The target is a right-handed beta helix region from Bradyrhizobium erythrophlei.

Target sequence: MLINSIFSSGAVTNSIVVQSGGGLRIVNNKINHNQQGNGIAILPNVVTTQAISPFFIQNNSIEGCVIGILFQRPAGVTEQVGNVLITGNEIIGNNIAINMQNSGTNPTVPWILGGVINGNFIYAGSGGFGMNIGGATGFNIVGNQLNGPGSTGLFVDGTSTSLIGQFGNNKGASVT

Starting binder sequence: MSTFDDAALVIVLRPQPSTEEAERDAEATIARKAAEGFVLREKEFFPEDGRVRAFLGFLSEAR

Here is the predicted structure of the unmutated complex.
């Protein structure tokens, strides 16, 4: 469990990097960048058939990053993540608040296997998204407040759209 | 449970079979981040379901 940590430096890449492993809780952290790098980066780095689960990202304050919460899997990596719970976060002043990217190994096959994005307060900057949901399946995206400039608060990538479970009560969202 | 005040970077490494193996795995990452200008501030090891996970807290040299 990573809890009550304060990240006040404009680090060059990421404040919190999570490689592999399940059962991780990232709770009540404060991340404040100066428009550089990412806040929380979930970067699996192993070749395995196992999924890391559950993943709890709860009640964090993430401000001033390029990407607030990033899920990225490089080519050659096969580890998956499952039961991802992103709840009650304040994710403001970022270009993209939540970015789940397609797999570099199999870009048409989901690698983020279900969860909930609930009750988050999100502001995305000009030309950005509140959420970019790629490579994901089986998510409930409910009860979020999405604010920000531009025509889209939420983008669901084609590899994800047919596989999103429930989608409702997202105030301010413009779904594409 | 890990708490870091005023960190530049925290890296959570994959679980290892023992504390000794978790320490060896962490040494490579610490060396790599030192070359990138990160100074290790804190290194913590936690049991996780029969394994050990390292949490590495860094500061930037520019601090």
């Amino acid at each position: 469990m990573l809890i009550n940590s304060i990240f006040s430096s404009g680090a060059v890449t990421n404040s919190i990097v999570v490689q592999s492993g399940g059962g991780l809780r990232i709770v009540n952290n404060k991340i404040n960048h100066n428009q550089q790098g990412n806040g929380i980066a979930i970067l699996p780095n192993v070749v395995t058939t196992q999924a890391i689960s559950p993943f709890f990202i709860q009640n964090n304050s993430i401000e001033g990053c390029v990407i607030g919460i990033l899920f990225q899997r490089p080519a050659g990596v096969t580890e998956q993540v499952g039961n991802v719970l992103i709840t009650g976060n304040e994710i403001i002043g970022n270009n993209i608040a939540i970015n789940m990217q397609n797999s570099g190994t199999n870009p048409t096959v989901p690698w983020i296997l279900g969860g909930v994005i609930n009750g988050n307060f999100i502001y995305a900057g000009s030309g950005g998204f509140g959420m970019n949901i790629g490579g994901a399946t089986g998510f409930n995206i409910v009860g979020n407040q999405l604010n920000g400039p531009g025509s889209t608060g939420l983008f669901v990538d084609g590899t994800s759209t047919s596989l999103i479970g429930q989608f409702g009560n997202n105030k301010g969202a413009s779904v594409t | 449970m890990s708490t870091f005040d005023d960190a530049a970077l925290v890296i959570v490494l994959r679980p290892q079979p023992s504390t000794e193996e978790a320490e060896r795995d962490a040494e490579a990452t610490i060396a790599r981040k030192a070359a990138e200008g990160f100074v290790l501030r804190e290194k913590e090891f936690f049991p996780e379901d029969g394994r050990v996970r390292a949490f590495l807290g860094f500061l930037s040299e520019a601090r």

Every structure and every effect on binding described here comes from computation, with no experiment behind it.

What does Leu13→Val do in a binder loop?

Prediction: The mutation is predicted to weaken binding. Leu13 only grazes the target's Gln19 and Ser20, yet the mutant cannot be placed reliably on the target. Such light contacts do not explain the loss; valine's branching close to the backbone may suit this loop poorly.

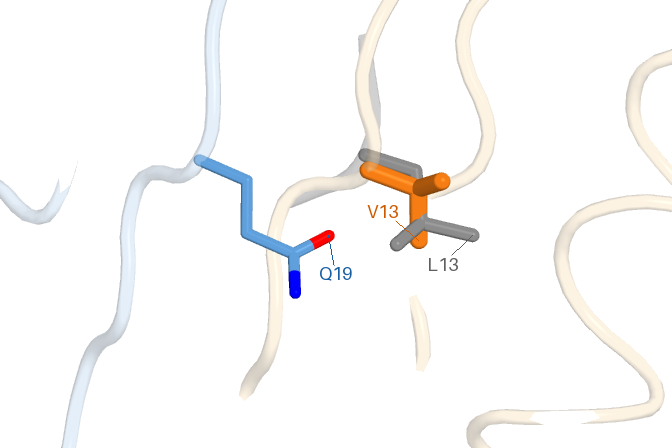
Leu13→Val beside target Gln19, with the old side chain gray, the new one orange and target residues blue. Here and below, any dashes link polar atoms that lie close in one sampled model; the discussion ignores those that don't recur across predictions.

How does the binder respond to Asp5→Glu + Ala7→Leu?

Prediction: Predicted binding is unchanged. Leu7, in the first strand, keeps alanine's backbone hydrogen bond to target Ile6 and its packing against target Phe7. Glu5 adds a backbone bond to Ile6, but binder Ser2 loses its bonds to target Met1 and Ile3. The gains and losses may cancel.

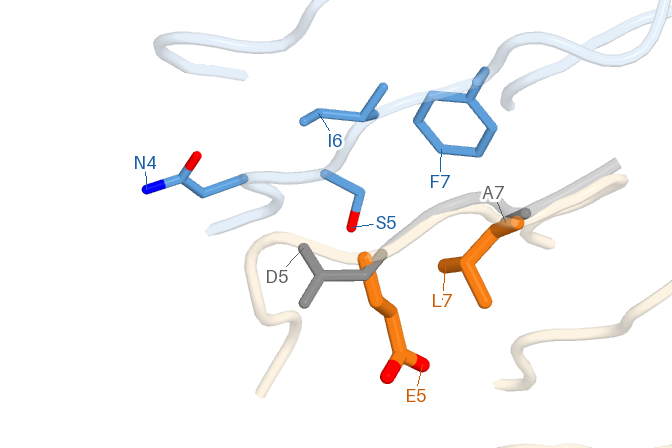
Asp5→Glu + Ala7→Leu with target Asn4, Ser5, Ile6 and Phe7.

What follows from Leu9→Tyr + Arg53→Met, in the first and third strands?

Prediction: Predicted affinity is lower, and the mutant's position is uncertain. Leu9 has only glancing contacts, whereas Arg53 hydrogen-bonds to the backbone of target Ser20 and rests against target Gly21. Methionine's side chain cannot donate that bond, which may matter, though the bulkier tyrosine could also be responsible.

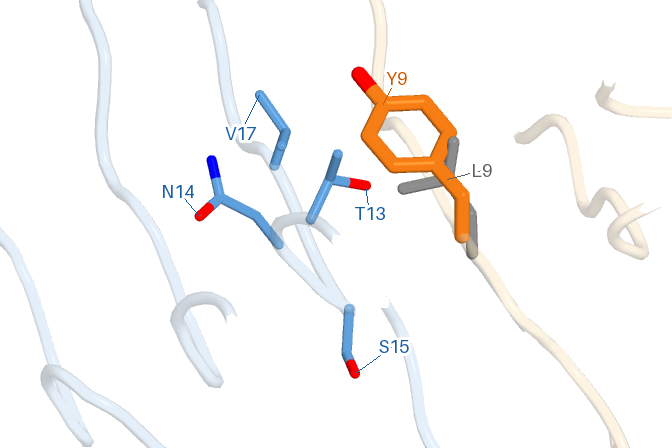
Leu9→Tyr near target Thr13, Asn14, Ser15 and Val17.

What happens with Val12→Gly + Arg14→Val, in the first strand and the loop after it?

Prediction: This mutant is predicted to bind more weakly, and no dependable complex emerges. In the baseline, Val12 pairs its backbone with target Val17 and Gln19 and packs against target Val18 and Leu24, while Arg14 touches target Ser20. Glycine removes a hydrophobic side chain and may loosen the strand, but its effect cannot be separated from that of Val14.

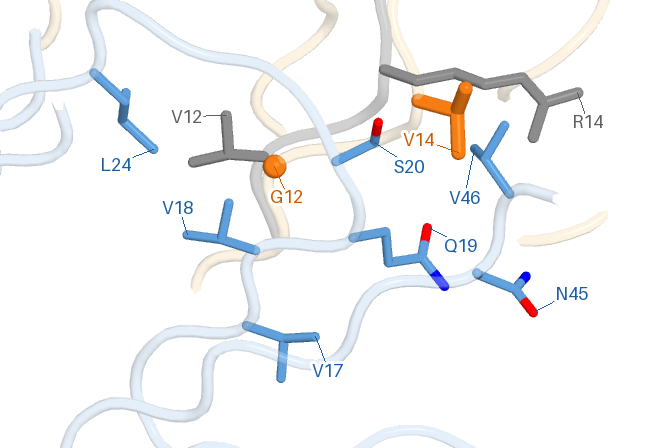
Val12→Gly + Arg14→Val with target Val17 to Ser20 and Leu24.

And Asp6→Lys + Pro15→Ser, in the loops flanking the first strand?

Prediction: Predicted binding is reduced, with the docking left unresolved. Asp6 hydrogen-bonds to target Ser8 and pairs its backbone with target Ile6, and Pro15 lies against target Gly21. Reversing the charge at one site or relaxing the rigid proline at the other could account for the result.

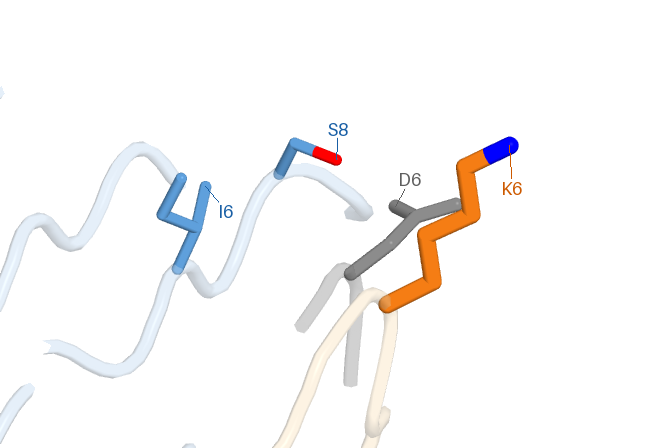
Asp6→Lys beside target Ile6 and Ser8.

What is the effect of Val12→Ile + Phe55→Tyr, in the first and third strands?

Prediction: The pair is predicted to strengthen binding and becomes the baseline. Ile12 keeps valine's backbone bonds and its packing on target Val18 and Leu24, and also reaches target Leu2. Phe55 packs against target Met1, Leu2 and Leu24; Tyr55 stays against Met1 and adds a hydrogen bond to its backbone. Fuller hydrophobic packing and the new hydroxyl are both plausible contributors.

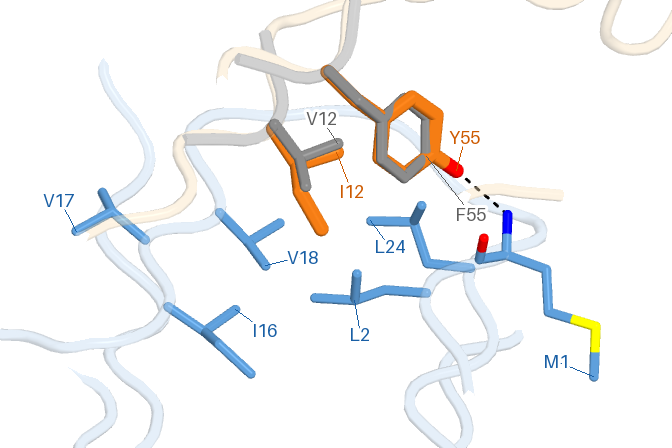
Val12→Ile + Phe55→Tyr with target Met1, Leu2, Val18 and Leu24.

How does Arg14→Asn fare in the loop after the first strand?

Prediction: Predicted affinity stays about level. Asn14 still touches target Ser20 and gains a hydrogen bond to target Asn45, while binder Phe38 and Arg53 lose packing on target Val12 and Gly21, respectively. A shorter, neutral polar side chain seems adequate here, and the baseline keeps arginine.

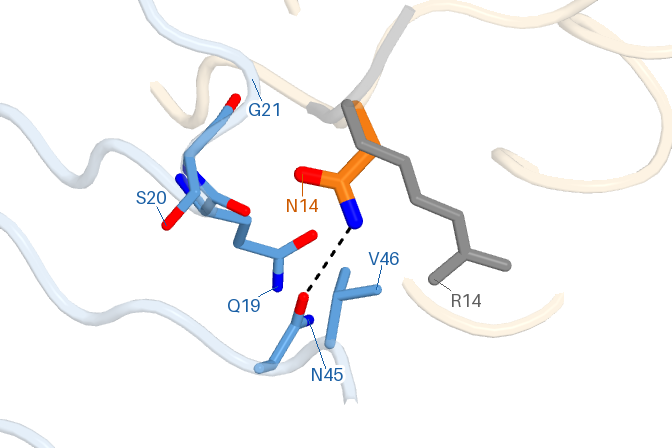
Arg14→Asn near target Gln19, Ser20 and Asn45.

What about the same substitution in the third strand, Arg53→Asn?

Prediction: The mutation is predicted to weaken binding. Arg53 hydrogen-bonds to the backbone of target Ser20, Gly21 and Gly22 and packs against target Leu24. Asn53 merely brushes Ser20 and Gly21, and binder Arg14 loses its contact with Ser20. Asparagine is probably too short to replace arginine's reach into this glycine-rich loop.

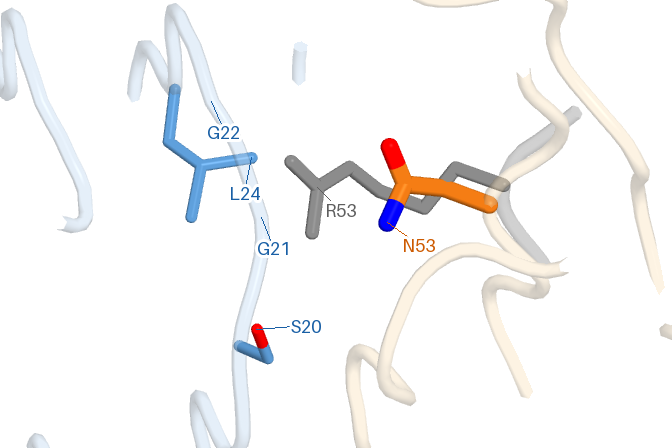
Arg53→Asn with target Ser20, Gly21, Gly22 and Leu24.

What comes of Asp5→Arg + Asp6→Asn in the binder's N-terminal loop?

Prediction: Predicted binding is essentially unchanged. Position 5 hardly meets target Ile6 with either side chain, and Asn6 preserves the backbone bond to it. Neither negative charge appears necessary, which fits a contact made through the main chain.

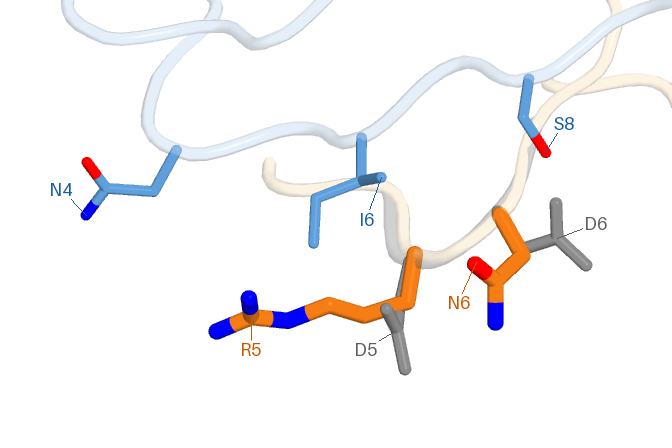
Asp5→Arg + Asp6→Asn near target Asn4, Ile6 and Ser8.

What does Met1→Trp do at the tip of the binder?

Prediction: The mutant is predicted to bind about as tightly as the baseline. Tryptophan packs against target Met1 and Ile3, just as methionine does. The chain end apparently has room for a large ring, but the ring finds no new partner.

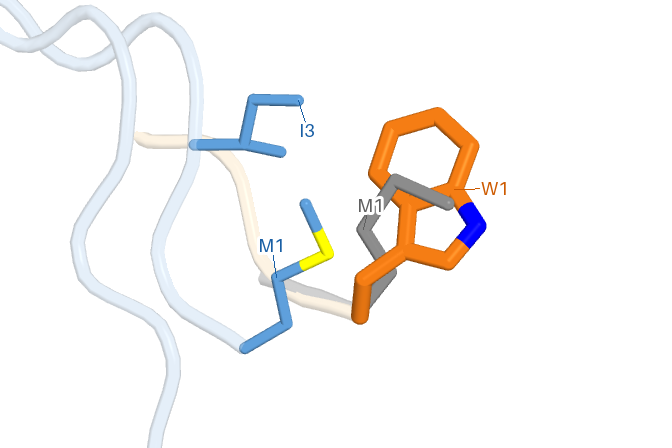
Met1→Trp against target Met1 and Ile3.

How does the second strand respond to Phe38→Arg + Glu48→Pro?

Prediction: Predicted affinity is much the same. Phe38 packs against target Val12, whereas Arg38 only skims Val12 and Thr13. Pro48 gives up glutamate's faint contact with target Gly22 and Leu24. Both positions seem peripheral to the interface.

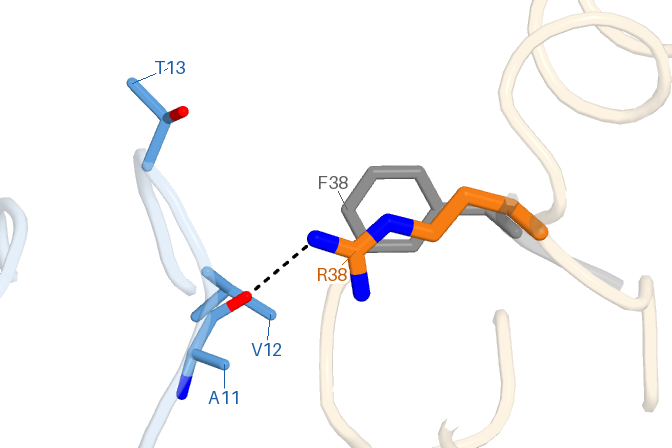
Phe38→Arg near target Ala11, Val12 and Thr13.

What happens with Ala8→Asp in the first strand?

Prediction: Predicted binding is improved, and this mutant becomes the baseline. Ala8 makes only light contact with the target loop around Ser9. Asp8 hydrogen-bonds to that serine and packs against target Ala11. A short carboxylate suits a serine hydroxyl, and the new bond likely outweighs some packing lost elsewhere, including that of binder Ile11 on target Val17.

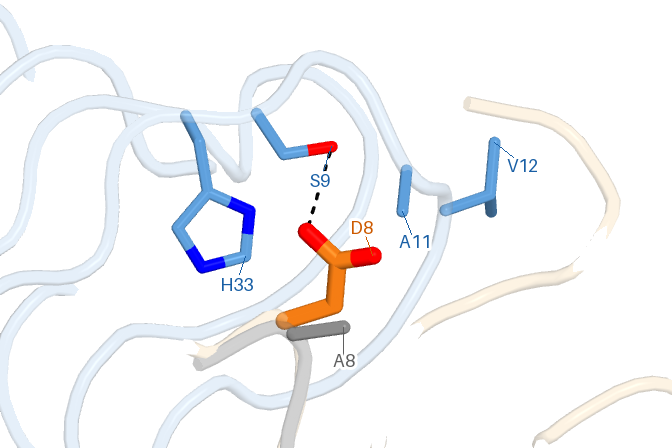
Ala8→Asp with target Ser9, Ala11, Val12 and His33.

What follows from Phe4→Leu + Tyr55→Arg, in the N-terminal loop and third strand?

Prediction: Predicted affinity is far lower. Phe4 packs against target Leu2 and bonds through its backbone to target Ser5 and Ile6, but Leu4 holds no lasting contact. Arg55 touches target Met1 and bonds to the Leu2 backbone, yet loses tyrosine's packing on Leu2 and Leu24. Binder Ser2 also loses its backbone bonds. Removing both rings may leave this hydrophobic patch poorly covered, though neither mutation can be blamed alone.

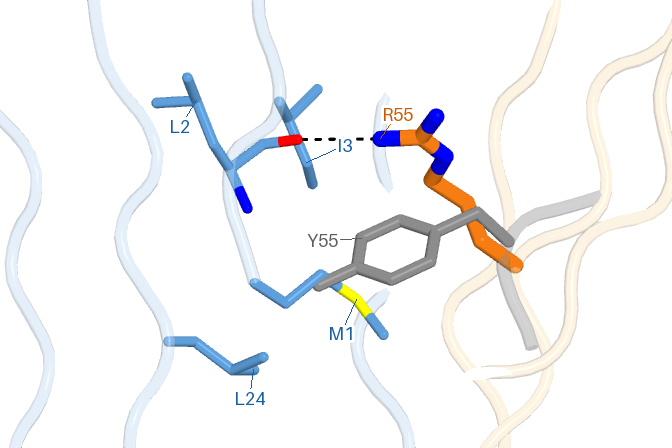
Tyr55→Arg with target Met1, Leu2, Ile3 and Leu24.

And Pro15→Gln + Arg53→Met, both near the target's glycine-rich loop?

Prediction: The mutant is predicted to bind much more weakly, with no trustworthy placement. Pro15 only grazes target Ser20, while Arg53 bonds to the backbone of target Ser20 and Gly22 and packs against target Leu24. Losing those bonds would fit the earlier results at position 53, although proline's stiffness may count too.

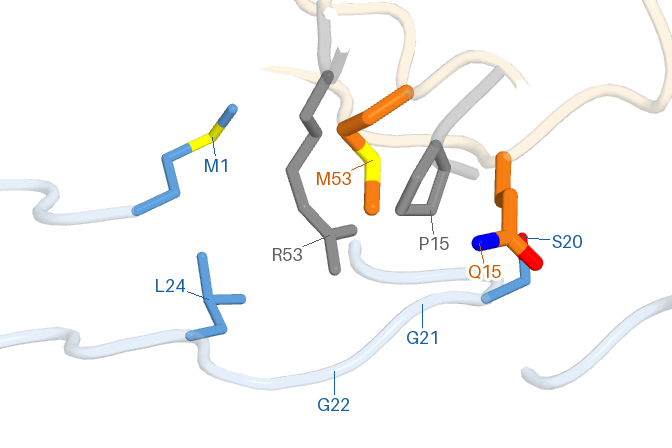
Pro15→Gln + Arg53→Met near target Ser20, Gly21, Gly22 and Leu24.

What is the effect of Ser2→Ala + Phe46→Glu, in the N-terminal loop and second strand?

Prediction: Predicted affinity is higher, and both mutations join the baseline. Ala2 keeps serine's backbone bonds to target Met1 and Ile3. Phe46 has no consistent target contact, whereas Glu46 hydrogen-bonds to the backbone of target Met1, and binder Asp6 regains its bond to target Ser8. A carboxylate may suit the target's free amino terminus, but Glu46 is not tested alone.

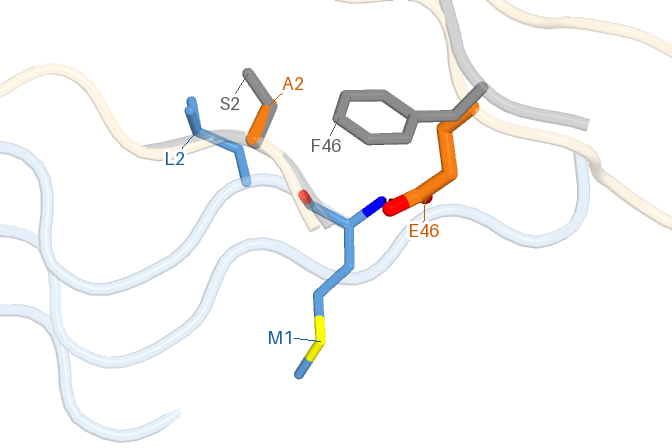
Ser2→Ala + Phe46→Glu beside target Met1 and Leu2.

How does Met1→Ser + Ala22→Ser fare, at the binder's tip and in its helix?

Prediction: Predicted binding is sharply reduced, and the complex cannot be modelled with confidence. Binder Met1 packs against target Met1 and Ile3, while Ala22 makes no regular target contact. Since tryptophan is tolerated at position 1, hydrophobic bulk may be what serine lacks there. Ser22 could also destabilize the helix.

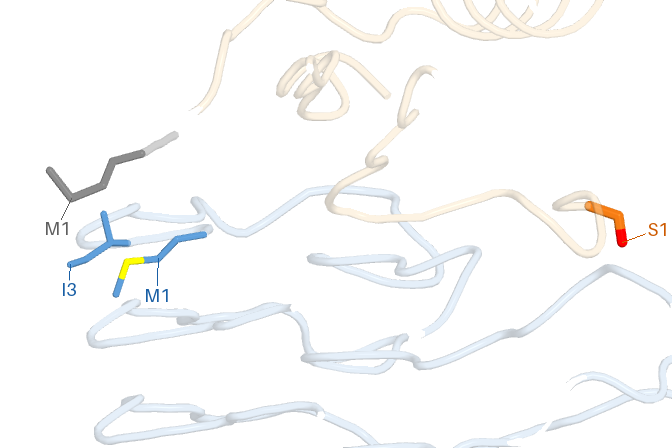
Met1→Ser, laid onto the earlier design's pose, with target Met1 and Ile3.

What does Phe38→Tyr do in the second strand?

Prediction: Predicted binding is about the same, so the baseline keeps phenylalanine. Either ring packs against target Val12, and the hydroxyl adds no hydrogen bond to the target. Binder Asp6 loses its bond to target Ser8 at no evident cost.

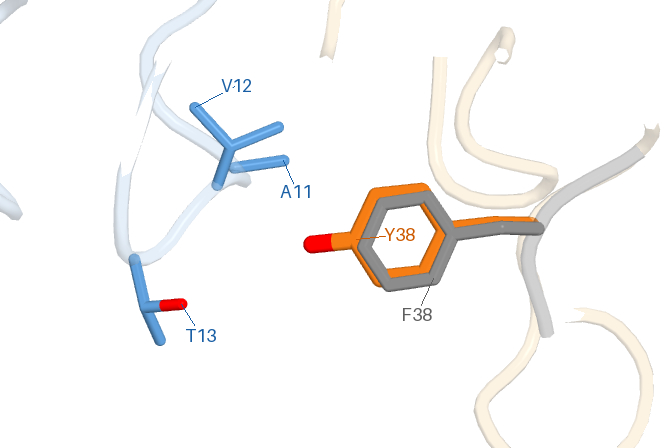
Phe38→Tyr near target Ala11, Val12 and Thr13.

The best design carries Ser2→Ala + Ala8→Asp + Val12→Ile + Phe46→Glu + Phe55→Tyr. It is predicted to bind far more tightly than the starting binder, and its interface is modelled with confidence.

Final binder sequence: MATFDDADLVIILRPQPSTEEAERDAEATIARKAAEGFVLREKEFEPEDGRVRAYLGFLSEAR

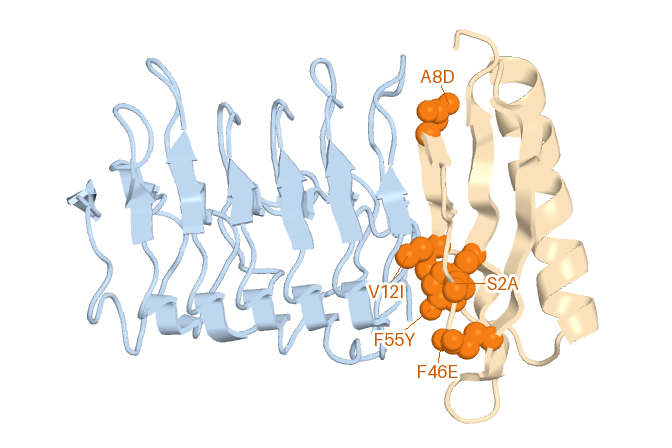
The final complex, with the target pale blue, the binder pale orange and side chains that differ from the start as orange spheres.

What does this target want from a binder?

The predictions favor an extended segment whose backbone pairs with the target: binder positions 2 to 7 along target Met1 to Ser8, and Val10 and Ile12 along target Ser15 to Gln19. Binder Phe4, Val10, Ile12 and Tyr55 cover the hydrophobic surface formed by target Leu2, Phe7, Val18 and Leu24, and a large hydrophobic residue at position 1 rests on target Met1 and Ile3.

Around this core, the predictions favor polar groups that reach a partner: Arg53 at the target's glycine-rich loop, and Tyr55 and Glu46 at the backbone of target Met1. Aspartate is favored at position 8, although its bond to target Ser9 is not a steady feature of the final model. Binder Arg14 forms a salt bridge with target Glu79 in that model, but asparagine does about as well there on an earlier baseline. Binder positions 5, 38 and 48 appear permissive.

The predictions argue most directly against Arg53→Asn and Leu13→Val. Evidence from paired mutations also cautions against methionine at 53, glycine at 12, serine at 1, replacing Pro15, and removing the aromatic rings at 4 and 55 together.